The target was a DUF4252 domain-containing protein from Sphingobacteriaceae.

Target sequence: MKVLISFLLLILSTSLRAQESIPKDYNKDIRYIQSFIADLADENKAIDIILSQYLIVENPSDEIYDYLEVSLQEVRINLMAKNLKEIEYIPYNKMPKKEIRDIDPEDLDTDNMYFLQYRKRQMLAVYLENDKVGSLTLVSKGNNLAHFVLY

Starting minibinder: MKSFLERLVELFLKYPSGDDFLVFKKKGKRYKLFKEKNGVILIDIDTGEEKYLSDEELLEFIRE

The two are predicted to dock like this:
């Protein structure tokens, strides 16, 4: 009886650890980012509505909203010349290592980082948090490193 | 304490010269900013007017 109980506890522990190592399914996140891009490409969708629907702003201010509105408008302009079906949505963990070695994740989860490429050129980097856009601002931090800036 | 835009511009100034740019809005005007070897090009998006500024001149403009 005691030996069977100990054996069951060991099996349960290893099962939990094995389950924690299951690779992330990126398809839900990619479909969400595809919806974001489709809305940005639709000139009938107001930028302020897209901002409120998709972005996390932790520190709201007029300056941050002005920056985000201009940034989203610039993305919209960039999308006007593109075939949206040609955009590749590449998770951080599937990027060639030489293309991401200069990105410092800091304390952010790399499973939530996505790089959008059009004809082999990066057009946007997106960090997701709680099923929303936490950042689309990937910028230098010095020392040949870049990082995501949150809002 | 530095504002969000000032912090972001300071980070952008660490880029080498290239085709990367930053867009922002200040006092109701929209700008596009490019990094050059010895300063920046600041473009008023609506008028197309270009100004060549040092990094320090740009930061003074951002702080206004």
């Amino acid at each position: 009886m005691k030996v069977l109980i100990s054996f069951l506890l060991l099996i349960l522990s290893t099962s939990l650890r094995a389950q924690e190592s299951i690779p992330k399914d990126y398809n839900k996140d990619i479909r969400y980012i595809q919806s974001f891009i489709a809305d940005l490409a639709d000139e009938n969708k107001a930028i302020d509505i897209i901002l409120s629907q998709y972005l996390i702003v932790e520190n709201p201010s007029d300056e941050i909203y002005d920056y985000l509105e201009v940034s989203l408008q610039e993305v919209r302009i960039n999308l006007m010349a593109k075939n949206l079906k040609e955009i590749e949505y590449i998770p951080y963990n599937k990027m060639p290592k030489k293309e991401i070695r200069d990105i410092d994740p800091e304390d952010l989860d790399t499973d939530n980082m996505y790089f959008l490429q059009y004809r082999k050129r990066q057009m946007l980097a997106v960090y997701l948090e709680n099923d929303k856009v936490g950042s689309l601002t990937l910028v230098s931090k010095g020392n040949n490193l870049a990082h995501f800036v949150l809002y | 304490m530095k504002s969000f835009l000032e912090r972001l511009v300071e980070l952008f100034l660490k880029y080498p010269s290239g085709d990367d740019f930053l867009v922002f809005k200040k006092k109701g005007k929209r700008y596009k900013l490019f990094k050059e070897k010895n300063g920046v090009i600041l473009i008023d998006i609506d008028t197309g007017e270009e100004k060549y500024l040092s990094d320090e001149e740009l930061l003074e403009f951002i702080r206004e």

Every structure and binding outcome here was computed, and none was measured.

The first mutant changed the binder's L to T at position 11, G to V at position 18 and K to R at position 32. L11 had grazed the target's V139, S140, K141 and H147, G18 had no steady contact, and K32 formed a salt bridge with target E74. With these substitutions, the predicted complex weakened, so the starting design remained the template, the best so far. R32 kept the bridge, but T11 brushed only S140 and K141, and binder Y15 left S140. Thinner packing there may explain the loss.

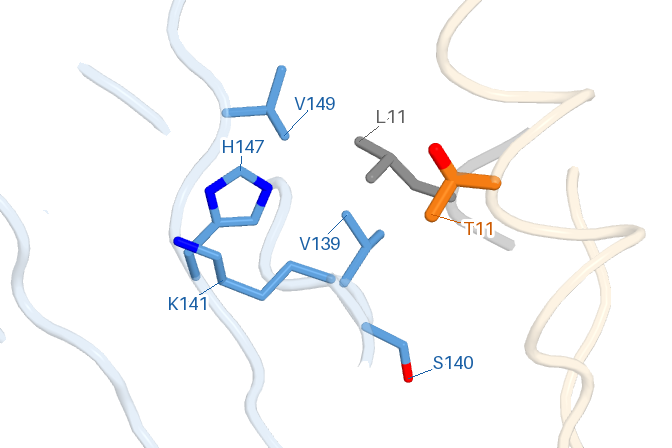
L to T at position 11 near target V139, S140, K141 and H147, with the old side chain gray, the new orange and target residues blue. In every panel, a dashed line is a polar contact in that particular model; the text goes by what most predictions agree on, which may be fewer bonds.

Next came K to D at position 14, which had no steady contact, and V to D at position 23, a strand residue resting on target V70 and E74. Predicted binding fell sharply, and no reliable pose emerged. A carboxylate beside E74 was plausibly repelled, though either substitution could have contributed.

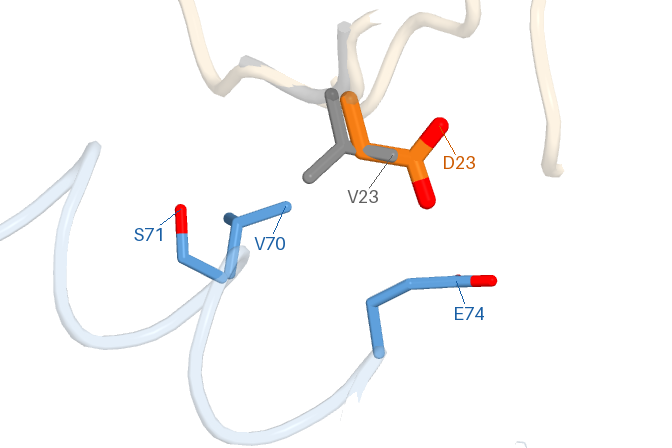
V to D at position 23, overlaid on the template's pose, with target V70, S71 and E74.

V to M at position 23 altered that same contact with V70 and E74 on its own. Per the model, it probably lowered affinity a great deal, leaving no convincing placement. Methionine is also hydrophobic, so the site seemed to need a compact shape as well.

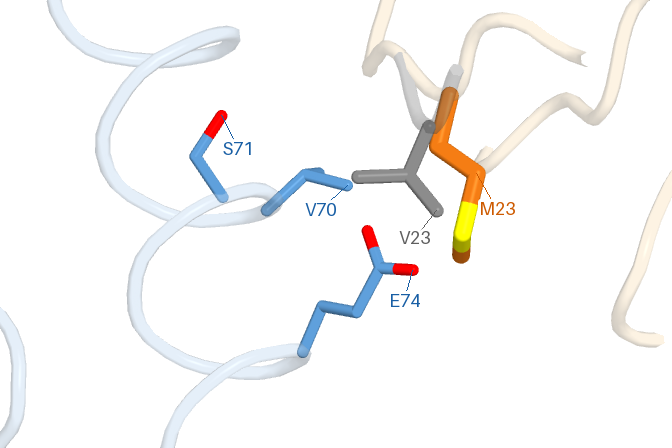
V to M at position 23, with target V70, S71 and E74.

F to R at position 4 replaced a ring in the binder's first helix that lay against target I64, Y67, V149 and Y151, while its backbone hydrogen-bonded to E63. This mutant was predicted to bind far less tightly than the template and had no dependable pose. Arginine's charge likely suited that hydrophobic patch poorly.

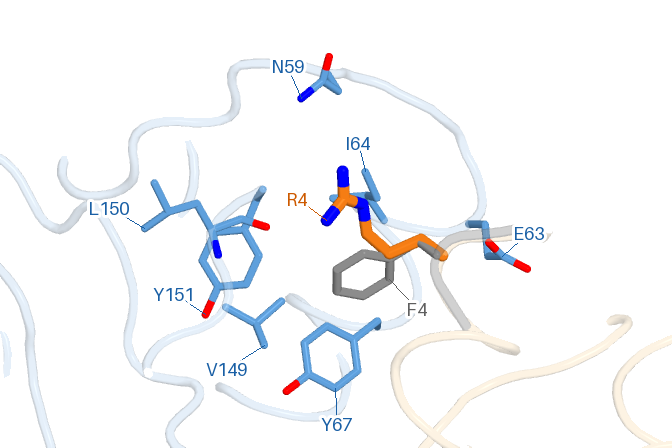
F to R at position 4, overlaid on the template's pose, with target E63, I64, Y67, V149 and Y151.

K to I at position 14 changed a helix residue with no lasting hold on the target. The modelled complex stayed about as strong as before, and the template was kept. Isoleucine found no partner either, which probably explains the indifference, although binder V23 picked up target S71.

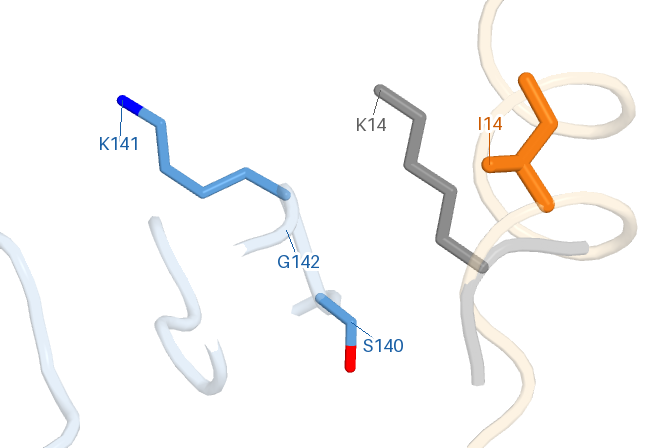
K to I at position 14, with target S140, K141 and G142.

Another mutant paired L to R at position 8 with Y to F at position 15. L8 had sat against target Y67 and V139, and Y15 against S140. The pair greatly reduced predicted binding, and the binder could not be placed reliably. Putting a charge between hydrophobic partners was the likelier problem, but the missing tyrosine hydroxyl was not tested separately.

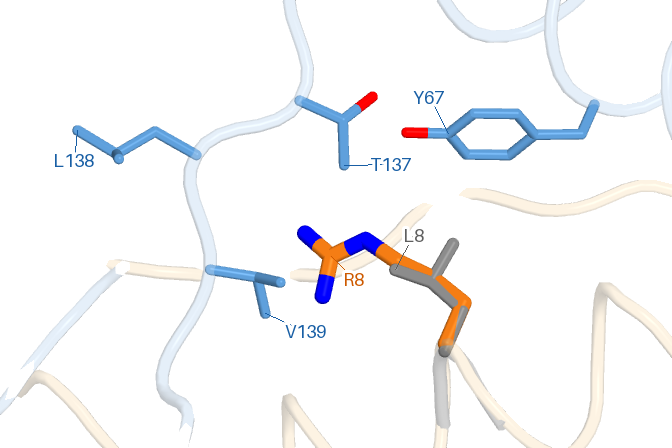
L to R at position 8, overlaid on the template's pose, with target Y67 and V139.

L to Y at position 11 enlarged the residue that skimmed the target's V139 to K141 stretch and H147. According to the model, affinity probably dropped. The ring settled against K141 and H147, but binder L8 lost V139, suggesting that the added bulk cost a more useful neighboring contact.

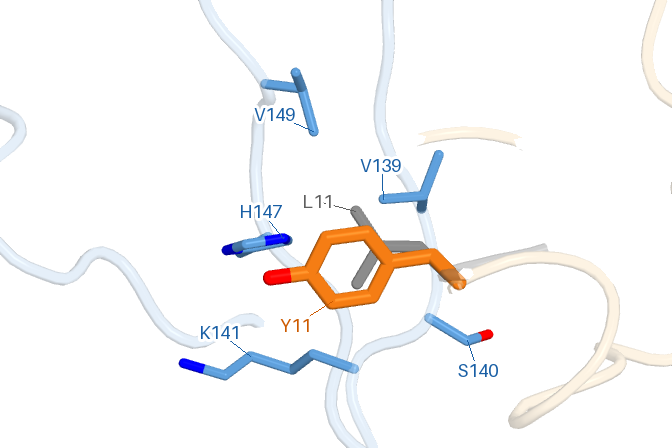
L to Y at position 11, with target V139, S140, K141 and H147.

Then came L to A at position 5, L to N at position 11 and R to E at position 30. L5 had leaned on target E63 and hydrogen-bonded to it through the backbone, L11 lightly met the region around S140, and R30 just reached Q73. The mutant was expected to bind much more weakly, with no trustworthy pose. Lost packing or extra negative charge near an acidic helix could each have mattered.

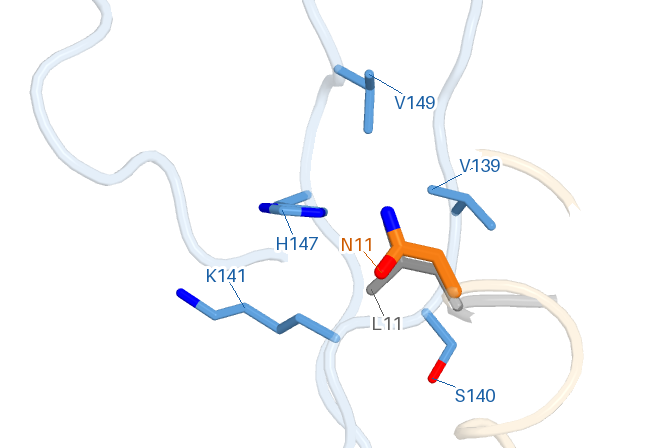
L to N at position 11, overlaid on the template's pose, with target V139, S140, K141 and H147.

S to D at position 3 replaced a serine that hydrogen-bonded to target E63. Owing to this substitution, the computed complex weakened. D3 still touched E63, and binder V23 gained S71, but the hydrogen bond had given way to adjacent negative charges that presumably repelled each other.

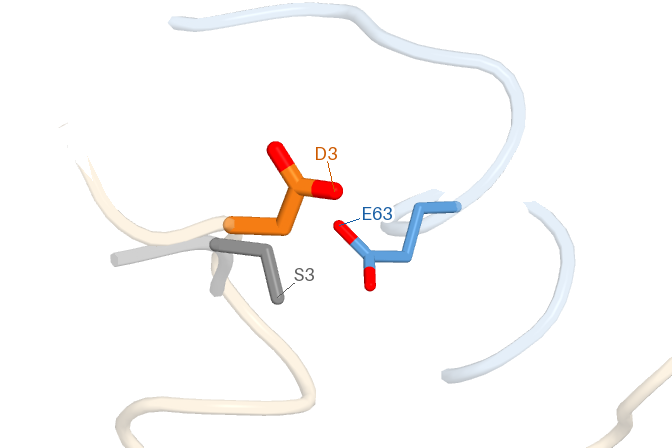
S to D at position 3, with target E63.

Y to H at position 15 changed the loop residue resting on target S140. It greatly improved predicted binding, and this mutant became the template. H15 kept the packing and added a hydrogen bond to the S140 backbone. Binder K14 now met G142 and V23 met S71, although L8 lost V139. Engaging the backbone of this target strand probably helped seat the loop.

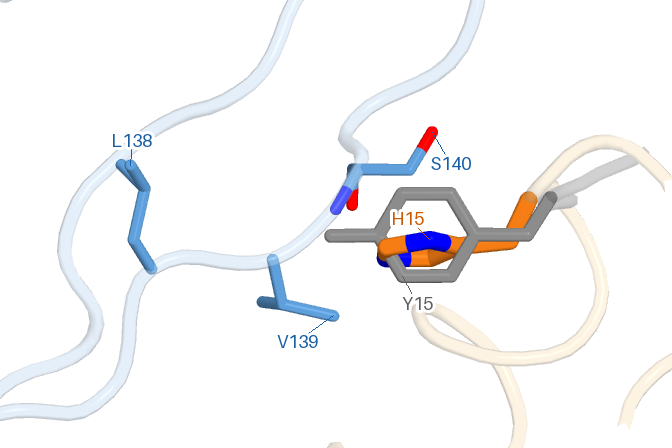
Y to H at position 15, with target L138, V139 and S140.

L to F at position 22 came with K to Y at position 25. L22 had only brushed target Y67, while K25 lay on D66 and V70 and formed salt bridges with D66 and E69. The model suggested a steep loss of affinity and gave no firm pose. The new rings may have crowded the target helix, and the bridging charge was gone too.

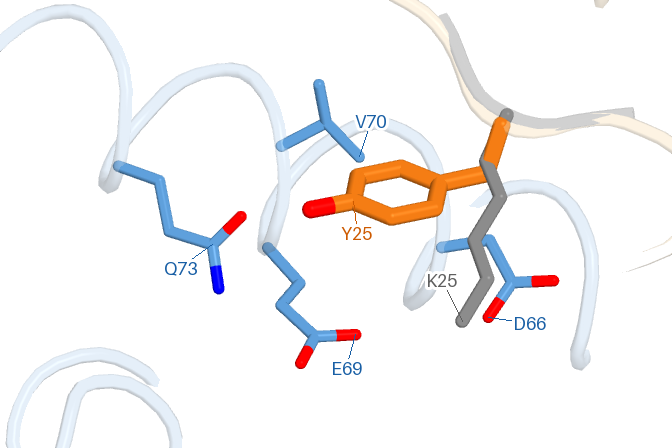
K to Y at position 25, overlaid on the template's pose, with target D66, E69, V70 and Q73.

The next mutant carried L to D at position 11, H to Y at position 15 and V to P at position 23. In the template, L11 touched target V139, H15 bonded to the S140 backbone, and V23 covered V70, S71 and E74. It was predicted to bind about as tightly as the template, which stayed in place. D11 hydrogen-bonded to H147, P23 kept valine's partners, and the restored tyrosine now bonded to the backbone of L138 and S140. Histidine was evidently not the only way to engage that strand.

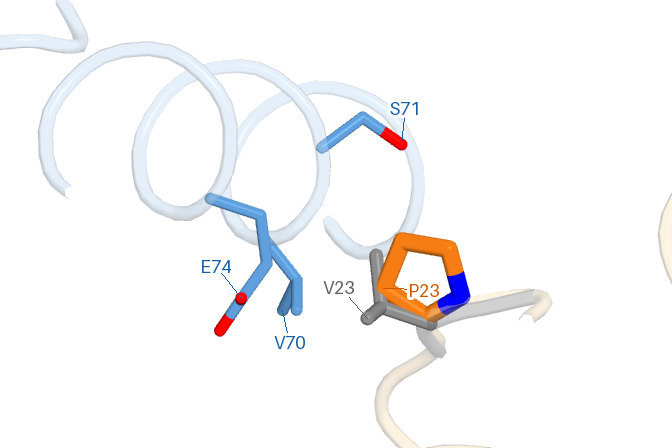
V to P at position 23, with target V70, S71 and E74.

L to K at position 8, H to M at position 15 and K to Y at position 25 followed. These replaced residues that touched target Y67, bonded to S140, and bridged to D66 and E69, respectively. Together they left the predicted complex far weaker, without a credible pose. Each threatened a different contact, so the blame could not be assigned, though a charge at position 8 and tyrosine at position 25 had both accompanied earlier losses.

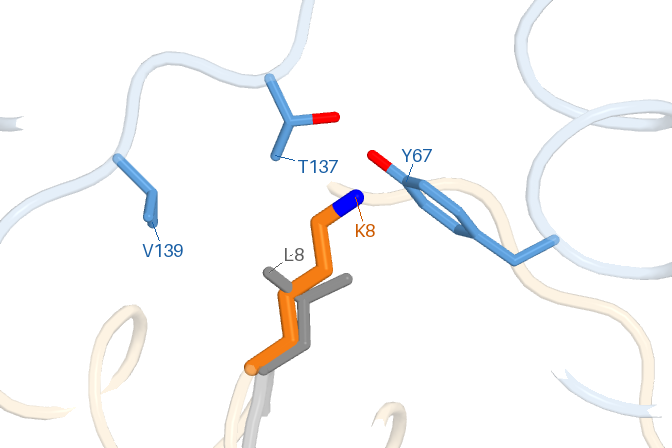
L to K at position 8, overlaid on the template's pose, with target Y67, T137 and V139.

Another mutant combined K to V at position 14, V to Q at position 23 and K to H at position 32. K14 had touched target G142 and made a backbone hydrogen bond with S140, V23 lay on V70, S71 and E74, and K32 paired with E74. Modelled binding dropped steeply, and no pose was reliable. Glutamine may have been too long, like methionine, while mostly neutral histidine would struggle to keep the salt bridge.

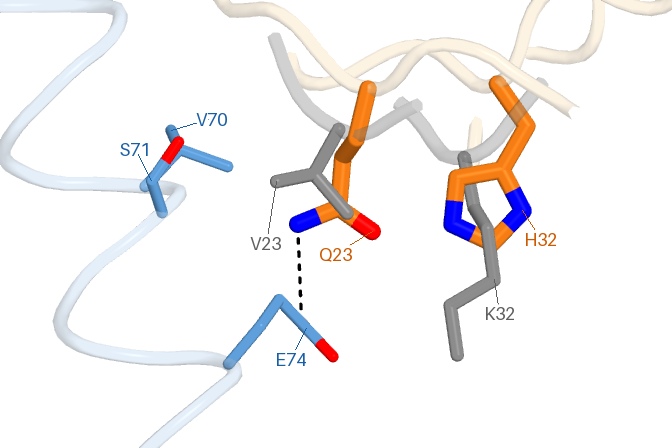
V to Q at position 23 and K to H at position 32, with target V70, S71 and E74.

S to P at position 17, a loop site with no steady contact, was joined by V to P at position 23, which rested on target V70, S71 and E74. Per the model, the pair probably boosted affinity, and both were carried forward. P17 had no steady partner, P23 kept the same ones, and binder R30 gained a hydrogen bond to Q73. The prolines may have stiffened the backbone favorably, but the contacts alone said little.

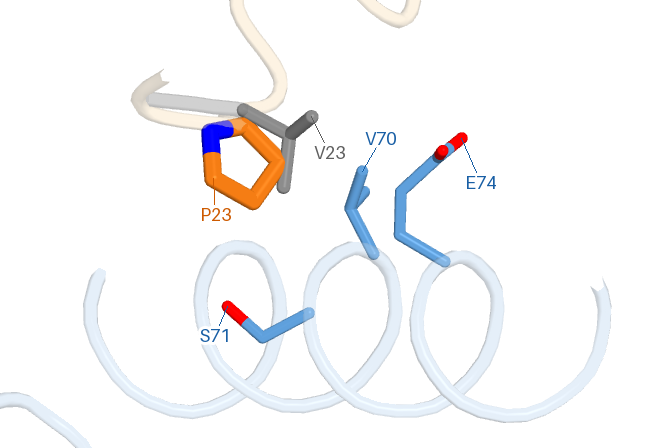
V to P at position 23, with target V70, S71 and E74.

Next were L to G at position 11, D to Q at position 19 and K to V at position 25. L11 had rested on target V139, D19 had no steady partner, and K25 touched D66 and V70, with a salt bridge to D66. This mutant was predicted to bind more tightly and became the template. The pose shifted, and Q19 lay against L138 and V139, hydrogen-bonding to the L138 backbone through both its backbone and side chain. V25 kept the packing without the bridge, G11 just grazed S140, and binder L8 gained V139 and V149. Glycine may have made room for this fit, though no substitution could be credited alone.

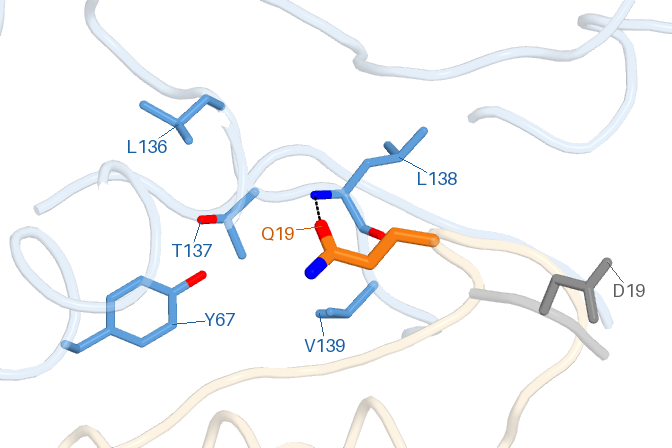
D to Q at position 19, with the old binder overlaid on the new pose, beside target T137, L138 and V139.

P to H at position 16 changed a loop residue in slight contact with target S140 and N144. With this substitution, the predicted complex weakened greatly. H16 also brushed L145, but binder K14 lost its bond to S140 and L22 left Y67. Proline had probably mattered by holding the loop in shape.

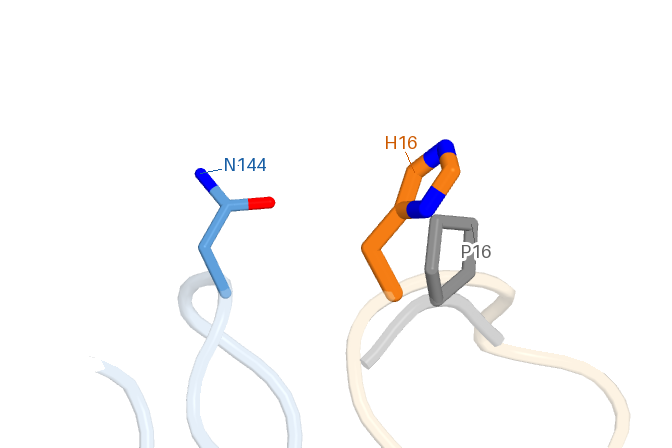
P to H at position 16, with target N144.

The best design overall was therefore the template carrying G11, H15, P17, Q19, P23 and V25. It had a confidently modelled interface and was predicted to bind far better than the start.

Final minibinder: MKSFLERLVEGFLKHPPGQDFLPFVKKGKRYKLFKEKNGVILIDIDTGEEKYLSDEELLEFIRE

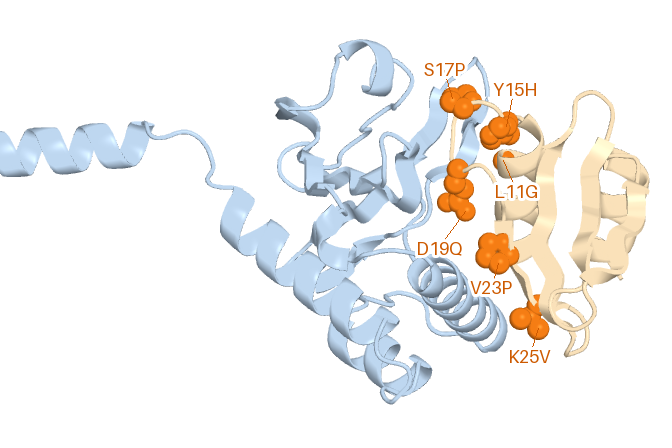
The final complex, with the target pale blue, the binder pale orange and side chains that differ from the start as orange spheres.

For this target, the predictions favored a hydrophobic core contact, with binder F4 and L8 covering the patch around target Y67 and V149, and no charge at either position. The target strand from L138 to S140 rewarded hydrogen bonds to its backbone, supplied by H15 at one stage and by Q19 in the final design. Nearby, the predictions favored keeping P16 and avoiding a bulky ring at position 11, while P17 ended up against target D102 and N144 to A146.

Along the target's acidic helix, they favored neutral hydrogen bonding to E63 from S3, compact valine or proline at position 23, and a positive charge at position 32 for E74. Position 25 accepted lysine or valine against D66 and V70. The choices to avoid were acids facing E63 or E74, long side chains at position 23 and, less certainly, tyrosine at position 25.